Q: The target is methylated-DNA--protein-cysteine methyltransferase from Eubacteriales: MDLILFDSPAGRLALLGEGACVTGLALPNAPVSRIAEHETPVLAEARRQVLEYLAGARRSFDLPLDPRGTSFQRRVWAALTAIPWGETRTYAQIAAAVGSPRAVRAVGQANHRNPIPILIPCHRVVGADGTLTGYGGGLELKRKLLELEGAWT

The starting design is an 88-residue minibinder: SSVTEAQAYRLIEAQKDVELAAVRVLRGLRSPEALRRYYSMPRRDRVRFLRREVRRLGSPRLARLMRELERAYRELERAAREVERAAR

Predicted complex (target, then binder):
């Protein structure tokens, strides 16, 4: 597993990779400040695209992603990647999109367990009434990303 | 040697467990002021802040939620140390 650390407008991030794929993104609350890095071409490109996105210069990602999870989780994460920049979907809309319209709570759990936030846009899924304070940590980052995309007021 | 997939994913999952446990404590506080203060302070101070708020209120439910958060933080620290050692 390859790993790089870098500073960003969202804080110090870690990108994780295996072979030619990105497999994870760790957010700034991780106490991983002294890691020997192993940069690969895919991780360098991922870092570039993440920095461009956070600077407002990129709206989509062109990266090979390989998130580890159950088959249900992977279906949910794939549906998340289809949400365009600047748009949102409800948890019920994602549940319908993955063929399990009654599994709204399970979709919320899968969304929270996304191993590659930012690149897999879990921040673009919201509750029908906009009250998402209960669906896990990272609400501060989620709000900032939606504001960056012009999808939060 | 290098970081294994299991170690890396354990770190990511431990971060999410801490986030979820912290939200449960925040919800239990039922305080918009505590919520605003929590997110305005440096991340390194957040667990201590929540511990103080929970201690002030004295609720057994809050105390249980706080213990779950502290356990999640210990797991995060353990996972981080494993990744740091493996990455050397």
């Amino acid at each position: 597993m390859d790993l790089i650390l870098f500073d960003s407008p969202a804080g110090r991030l870690a990108l994780l990779g295996e072979g030619a794929c990105v497999t994870g993104l760790a957010l700034p609350n991780a106490p991983v400040s002294r890691i020997a890095e192993h940069e690969t071409p895919v991780l360098a490109e991922a870092r570039r695209q993440v920095l461009e996105y956070l600077a407002g210069a990129r709206r989509s990602f062109d990266l090979p992603l390989d998130p580890r999870g159950t088959s249900f989780q992977r279906r949910v994460w794939a549906a998340l990647t289809a949400i365009p920049w600047g748009e949102t979907r409800t948890y019920a809309q994602i549940a319908a999109a993955v063929g399990s319209p009654r599994a709204v709570r399970a979709v919320g759990q899968a969304n929270h367990r996304n191993p590659i936030p930012i690149l897999i846009p879990c921040h673009r899924v919201v509750g029908a009434d906009g009250t998402l304070t209960g669906y896990g940590g990272g609400l501060e980052l989620k709000r900032k990303l939606l504001e960056l995309e012009g999808a939060w007021t | 040697s290098s970081v294994t997939e299991a170690q890396a994913y354990r770190l990511i999952e431990a971060q999410k467990d801490v986030e979820l446990a912290a939200v449960r404590v925040l919800r239990g506080l039922r305080s918009p002021e505590a919520l605003r203060r929590y997110y305005s302070m440096p991340r390194r101070d957040r667990v201590r802040f929540l511990r103080r708020e929970v201690r002030r209120l004295g609720s057994p439910r809050l105390a249980r939620l706080m213990r779950e958060l502290e356990r999640a933080y210990r797991e995060l620290e353990r996972a981080a140390r494993e990744v740091e050692r493996a990455a050397r």

A: Every structure and every effect on binding described here is a computational prediction, not a measurement.

Q: Binder Val83, in helix 4, grazes target Leu3 and Ile35. Does the binder bind better with V83E?

A: No, it is predicted to bind worse, so the starting design remains the current lead. The mutant has no reliable pose, but a charged glutamate probably sits poorly beside those hydrophobic side chains.

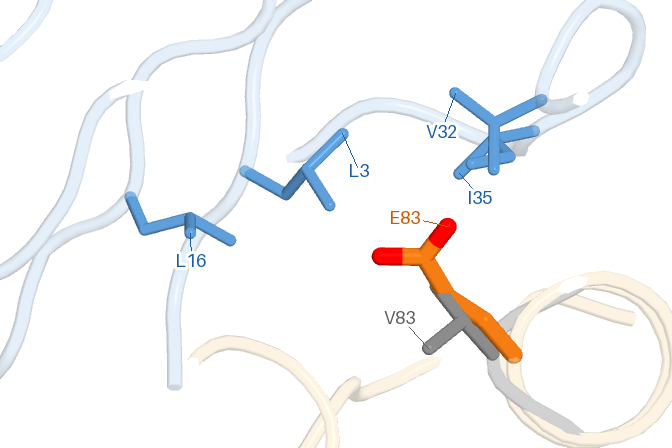
V83E near target Leu3, Leu16, Val32 and Ile35, with the old side chain gray, the new one orange and target residues blue. Here and below, any dashes link polar atoms that lie close in one sampled model; only those that persist from model to model count as bonds in the text.

Q: In helix 1, binder Lys16 hydrogen-bonds to the backbone of target His112 and Asn114 and rests against His112 and Arg113. Binder Arg43, in helix 3, skims target Pro28, Asn29 and Glu140. Tighter or looser binding after K16F/R43N?

A: Looser, by prediction, with no clear placement. Phenylalanine cannot donate lysine's side-chain hydrogen bonds, a plausible cause, though neither edit is isolated.

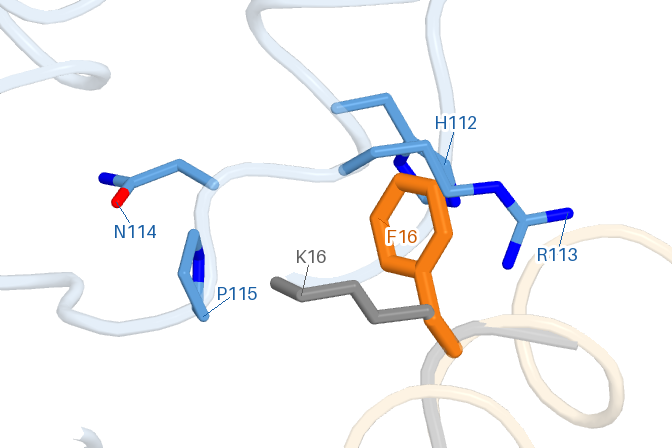
K16F beside target His112, Arg113, Asn114 and Pro115.

Q: K16A/A87D changes that lysine along with binder Ala87, which meets target Ile35 from helix 4. Would you expect it to destabilise the complex?

A: Yes, the complex is predicted to be destabilised. The new contacts are uncertain, but alanine is probably too short to reach the target backbone, and aspartate brings charge to a hydrophobic spot.

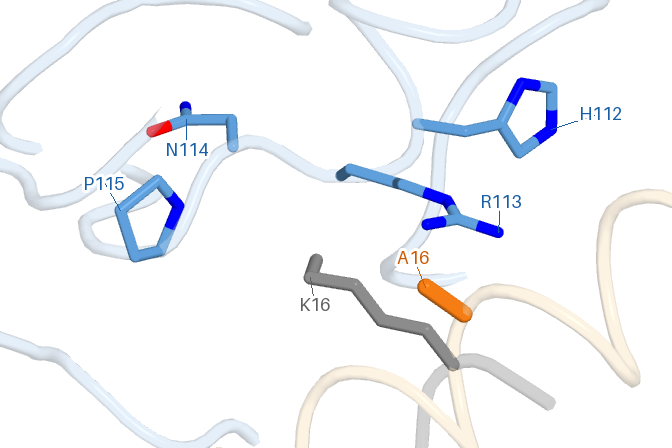
K16A with target His112, Arg113, Asn114 and Pro115.

Q: Binder Tyr9, in helix 1, hydrogen-bonds to the backbone of target Thr23 and Arg68 and lies against both, plus Pro115. What happens to binding in Y9E/K16Q, which also replaces the lysine facing target His112?

A: Predicted binding goes down, and no dependable pose emerges. Glutamate lacks the ring's broad surface and glutamine lacks lysine's charge and reach, so either could be responsible.

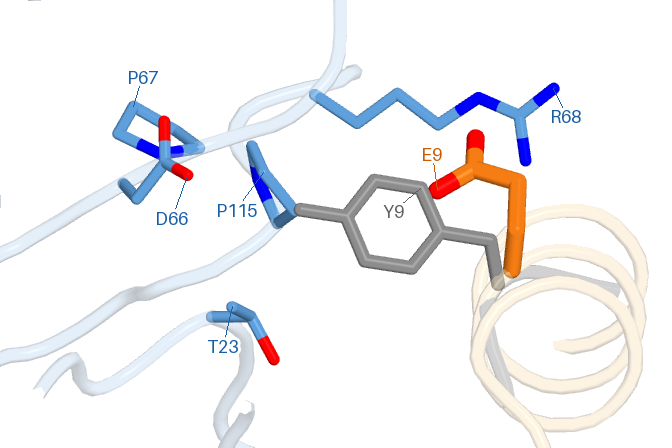
Y9E among target Thr23, Asp66, Pro67, Arg68 and Pro115.

Q: Binder Gln15 hydrogen-bonds to target Asn29 and the backbone of Leu27. Does Q15I/K16T, which changes the neighbouring lysine too, reduce affinity?

A: Yes, it reduces the predicted affinity and leaves the pose unresolved. Both positions probably lose hydrogen bonds, and these beta-branched replacements also suit a helix less well.

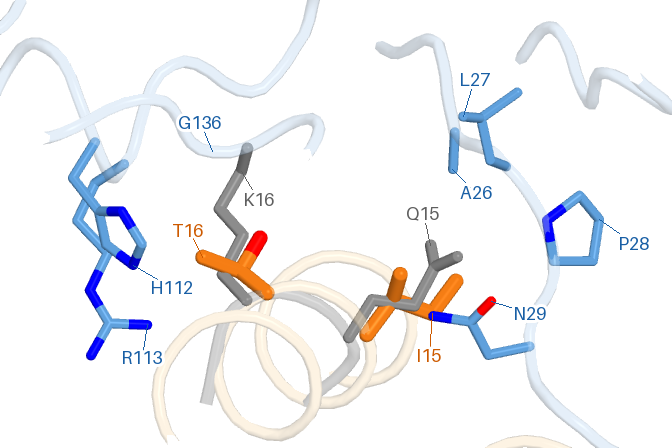
Q15I/K16T near target Leu27, Asn29, His112 and Arg113.

Q: Binder Ala80, in helix 4, brushes target Pro31 and Val32, much as binder Arg43 brushes target Asn29. Is binding better with R43K/A80E?

A: No, it is computed to be worse, without a trustworthy pose. Such faint original contacts do not explain the loss.

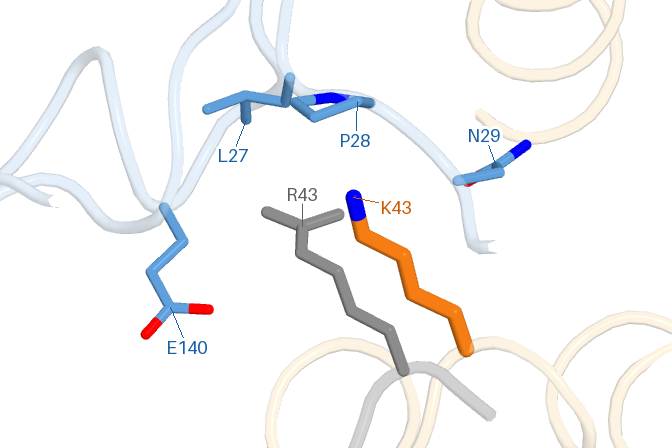
R43K beside target Leu27, Pro28, Asn29 and Glu140.

Q: Binder Glu5, early in helix 1, leans on target Met1 and Arg68. Tighter or looser after E5A?

A: Looser, the prediction says. Its placement is unclear, but alanine's methyl group is probably too small to cover that patch.

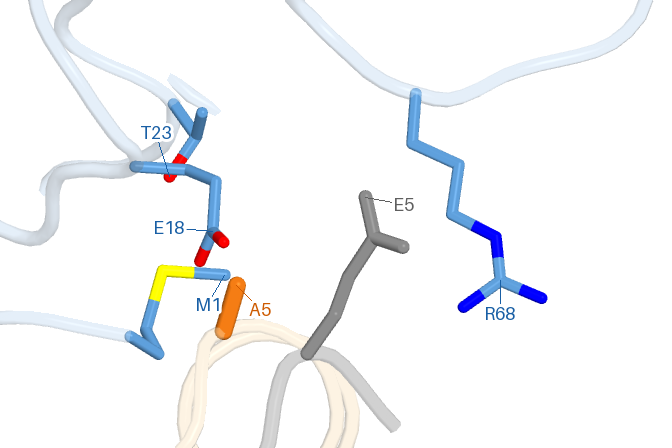
E5A near target Met1, Glu18, Thr23 and Arg68.

Q: Binder Glu13, midway along helix 1, forms a salt bridge with target Arg113. Would you expect E13P to destabilise the complex?

A: Yes, destabilisation is expected. There is no firm pose to inspect, but proline lacks the backbone hydrogen a helix needs and may distort this stretch.

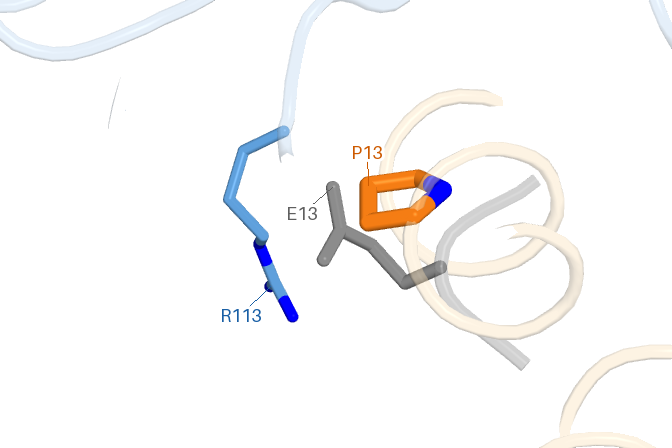
E13P opposite target Arg113.

Q: Y9R replaces only the binder tyrosine that sits against target Thr23, Arg68 and Pro115. What happens to binding?

A: It is predicted to fall, with the new contacts undetermined. A flexible arginine probably cannot stand in for the flat ring, and it brings positive charge close to target Arg68.

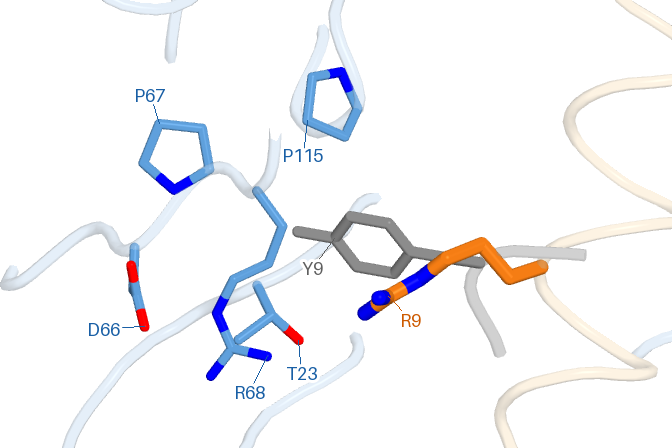
Y9R among target Thr23, Asp66, Pro67, Arg68 and Pro115.

Q: Binder Glu5 and Tyr9 both contact target Arg68. Does E5W/Y9T reduce affinity?

A: Yes, modelled affinity drops, and the binder has no settled position. Losing the tyrosine may be enough, given Y9R, so this says little about tryptophan.

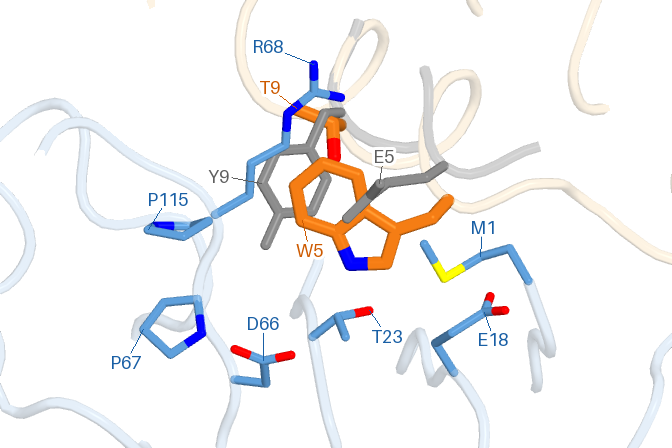
E5W/Y9T near target Met1, Glu18, Thr23, Arg68 and Pro115.

Q: Binder Ala8 nestles against target Leu16, next to the tyrosine that bonds to the target backbone. Does the binder do better with A8D/Y9S?

A: No, predicted binding is worse. The geometry is uncertain, but aspartate may bury a charge against leucine, while serine probably falls short of the tyrosine's partners.

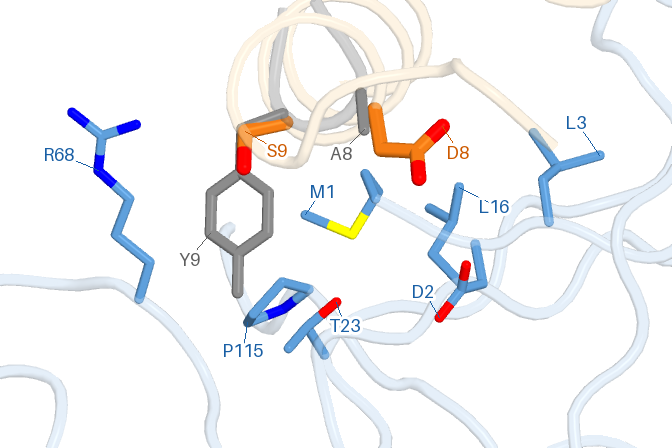
A8D/Y9S near target Met1, Leu16, Thr23, Arg68 and Pro115.

Q: Binder Leu20, in helix 1, presses on target His112, while binder Ala80 just reaches target Pro31 and Val32. Tighter or looser after L20E/A80Q?

A: Looser, as computed, with no convincing pose. Removing hydrophobic cover from the histidine ring could account for it, though the glutamine may contribute.

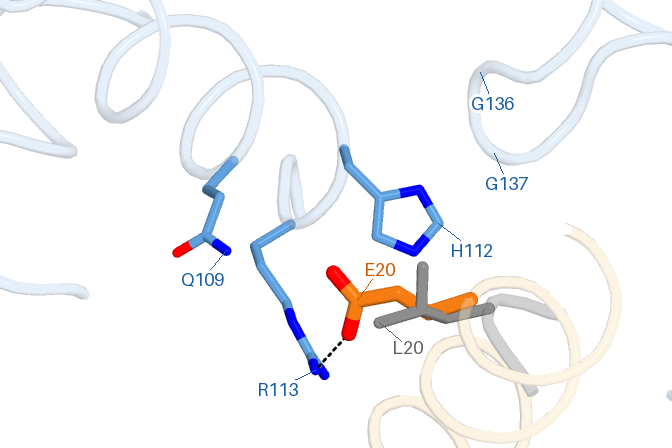
L20E beside target Gln109, His112, Arg113 and Gly136.

Q: Binder Glu13 and Asp17, a helical turn apart, both form salt bridges with target Arg113. Would you expect E13S/D17E to destabilise the complex?

A: Yes, the modelled complex is less stable, and its arrangement is unclear. Serine offers the arginine little surface, and the longer glutamate may misplace the charge at position 17.

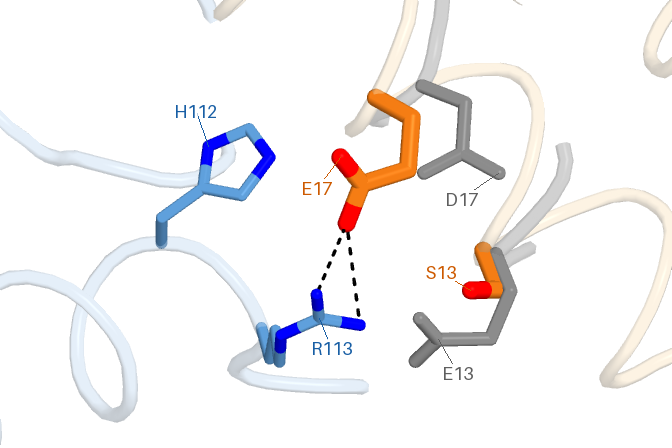
E13S/D17E facing target His112 and Arg113.

Q: E13S/A87L changes the same glutamate and the binder alanine against target Ile35. What happens to binding?

A: It goes down in the prediction, with no usable pose. Leucine should be chemically compatible with isoleucine, so the small serine is a suspect, but crowding at position 87 is also possible.

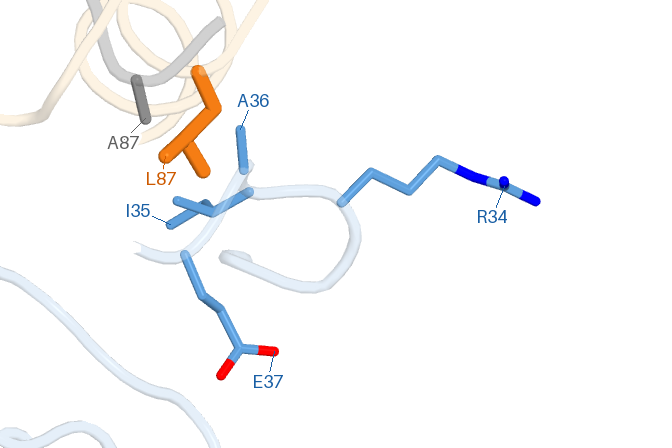
A87L beside target Arg34, Ile35, Ala36 and Glu37.

Q: K16T/A80K replaces the binder lysine bonded to target His112 and Asn114, and the alanine near target Pro31. Does it reduce affinity?

A: Yes, predicted affinity falls, and the starting design is still the current lead. The new contacts cannot be assigned. Every mutant lacking binder Lys16 fares worse, suggesting that its hydrogen bonds matter, although each carries a second edit.

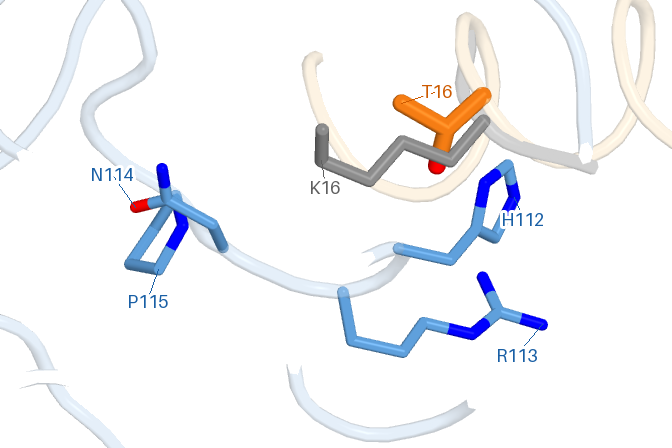
K16T with target His112, Arg113, Asn114 and Pro115.

Q: E13F puts an aromatic ring where binder Glu13 pairs with target Arg113. Does the binder bind better?

A: Yes, it is predicted to bind far better, and this mutant becomes the current lead. Phe13 lies against target Arg113 and Pro115. Elsewhere, binder Asp17 gains a hydrogen bond to target His112 and binder Val23 meets target Leu139, while binder Lys16 loses its packing against that histidine.

The likely reason is that proline's ring and arginine's long side chain offer a surface that phenylalanine can cover. An exposed salt bridge competes with water and may be worth less. This would also explain why serine, which gives up the bridge without supplying a large nonpolar face, appears only in poorer mutants.

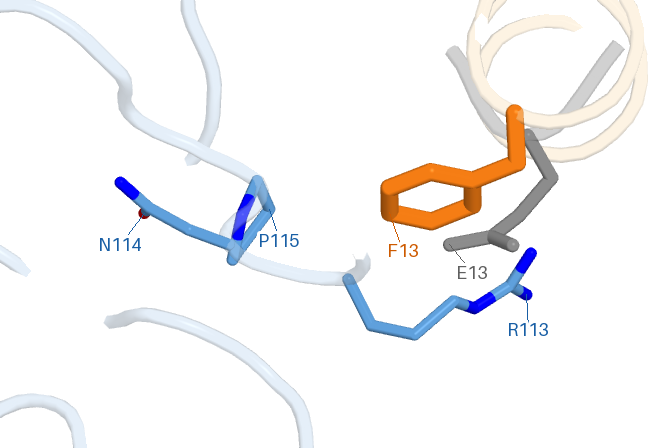
E13F beside target Arg113, Asn114 and Pro115.

Q: In the current lead, which carries E13F, binder Arg43 rests on target Asn29. Tighter or looser after adding R43H?

A: Neither, really: predicted binding is about the same, so the edit is not kept. His43 touches target Pro28 and Asn29, while binder Tyr9 gains packing against target Thr23, and binder Lys16 against target His112. These contacts bring no clear benefit, suggesting that this position accepts either side chain.

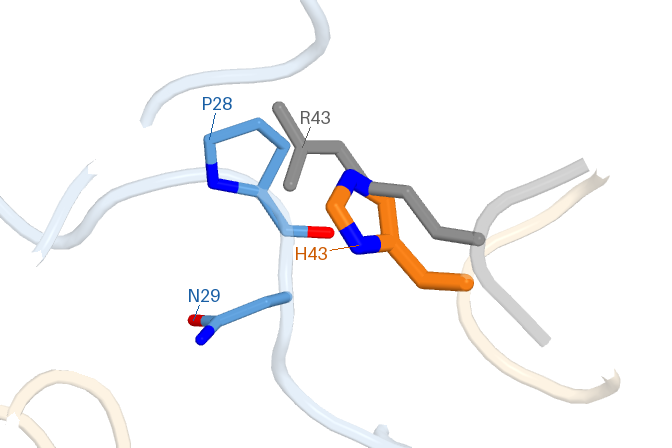
R43H next to target Pro28 and Asn29.

Q: In the current lead, binder Glu5 touches target Met1, hydrogen-bonds to target Thr23 and forms a salt bridge with target Arg68, while lying near the like charge of target Glu18. Farther along helix 1, binder Val23 contacts target Leu139. Would you expect E5L/V23T to destabilise the complex?

A: No, the complex is predicted to be stabilised, and both edits join the current lead. Leu5 fits against target Met1, Glu18, Thr23 and Arg68, and the binder's new Thr23 keeps the contact with target Leu139. Binder Val3, Tyr9 and Val83 gain packing against target Met1, Thr23 and Ile35, respectively.

Leucine plausibly removes the repulsion from target Glu18 while filling space that alanine cannot. The edits come together, however, so neither can take the credit alone.

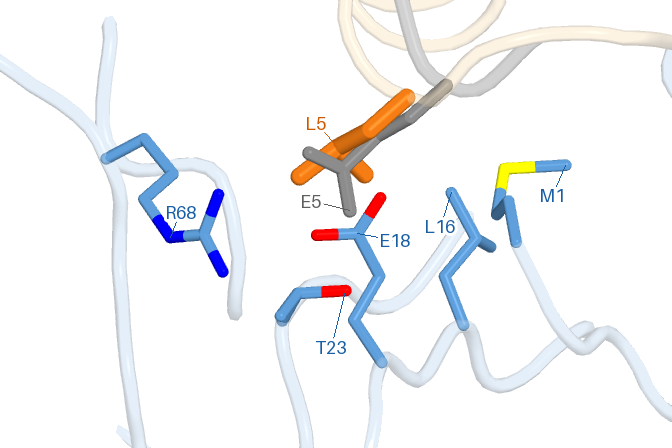
E5L among target Met1, Leu16, Glu18, Thr23 and Arg68.

Q: Which design is best overall?

A: The one carrying E5L/E13F/V23T, which has a confidently modelled interface and is predicted to bind far better than the start: SSVTLAQAYRLIFAQKDVELAATRVLRGLRSPEALRRYYSMPRRDRVRFLRREVRRLGSPRLARLMRELERAYRELERAAREVERAAR

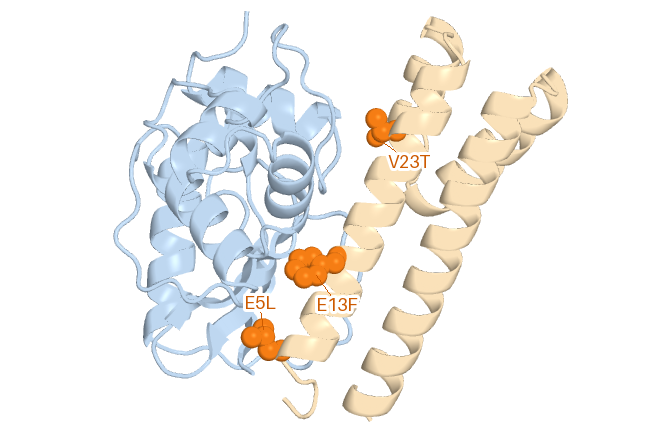
The whole final complex, with the target pale blue, the binder pale orange and the E5L/E13F/V23T side chains as orange spheres.

Q: What does this target want from a binder?

A: The predictions favor an interface carried by helix 1, combining nonpolar packing with hydrogen bonds to the target's backbone. The clearest preference is for phenylalanine at binder position 13, against target Arg113 and Pro115. They also favor tyrosine at 9, reaching the backbone of target Thr23 and Arg68. On the evidence of paired edits, they favor lysine at 16 for the backbone of target His112 and Asn114, and leucine at 5, beside target Met1 and Glu18, together with threonine at 23.

The supporting positions are less certain, since none is changed alone. The best model keeps a small alanine at 8, glutamine at 15 by target Asn29, aspartate at 17 paired with target Arg113, and leucine at 20 on target His112. Binder position 43 takes arginine or histidine about equally.

The predictions disfavor proline at 13, alanine at 5, arginine at 9 and glutamate at 83, where valine faces target Ile35. More tentatively, they argue against replacing binder Lys16 or putting acidic side chains at the packing positions 8, 20 and 87.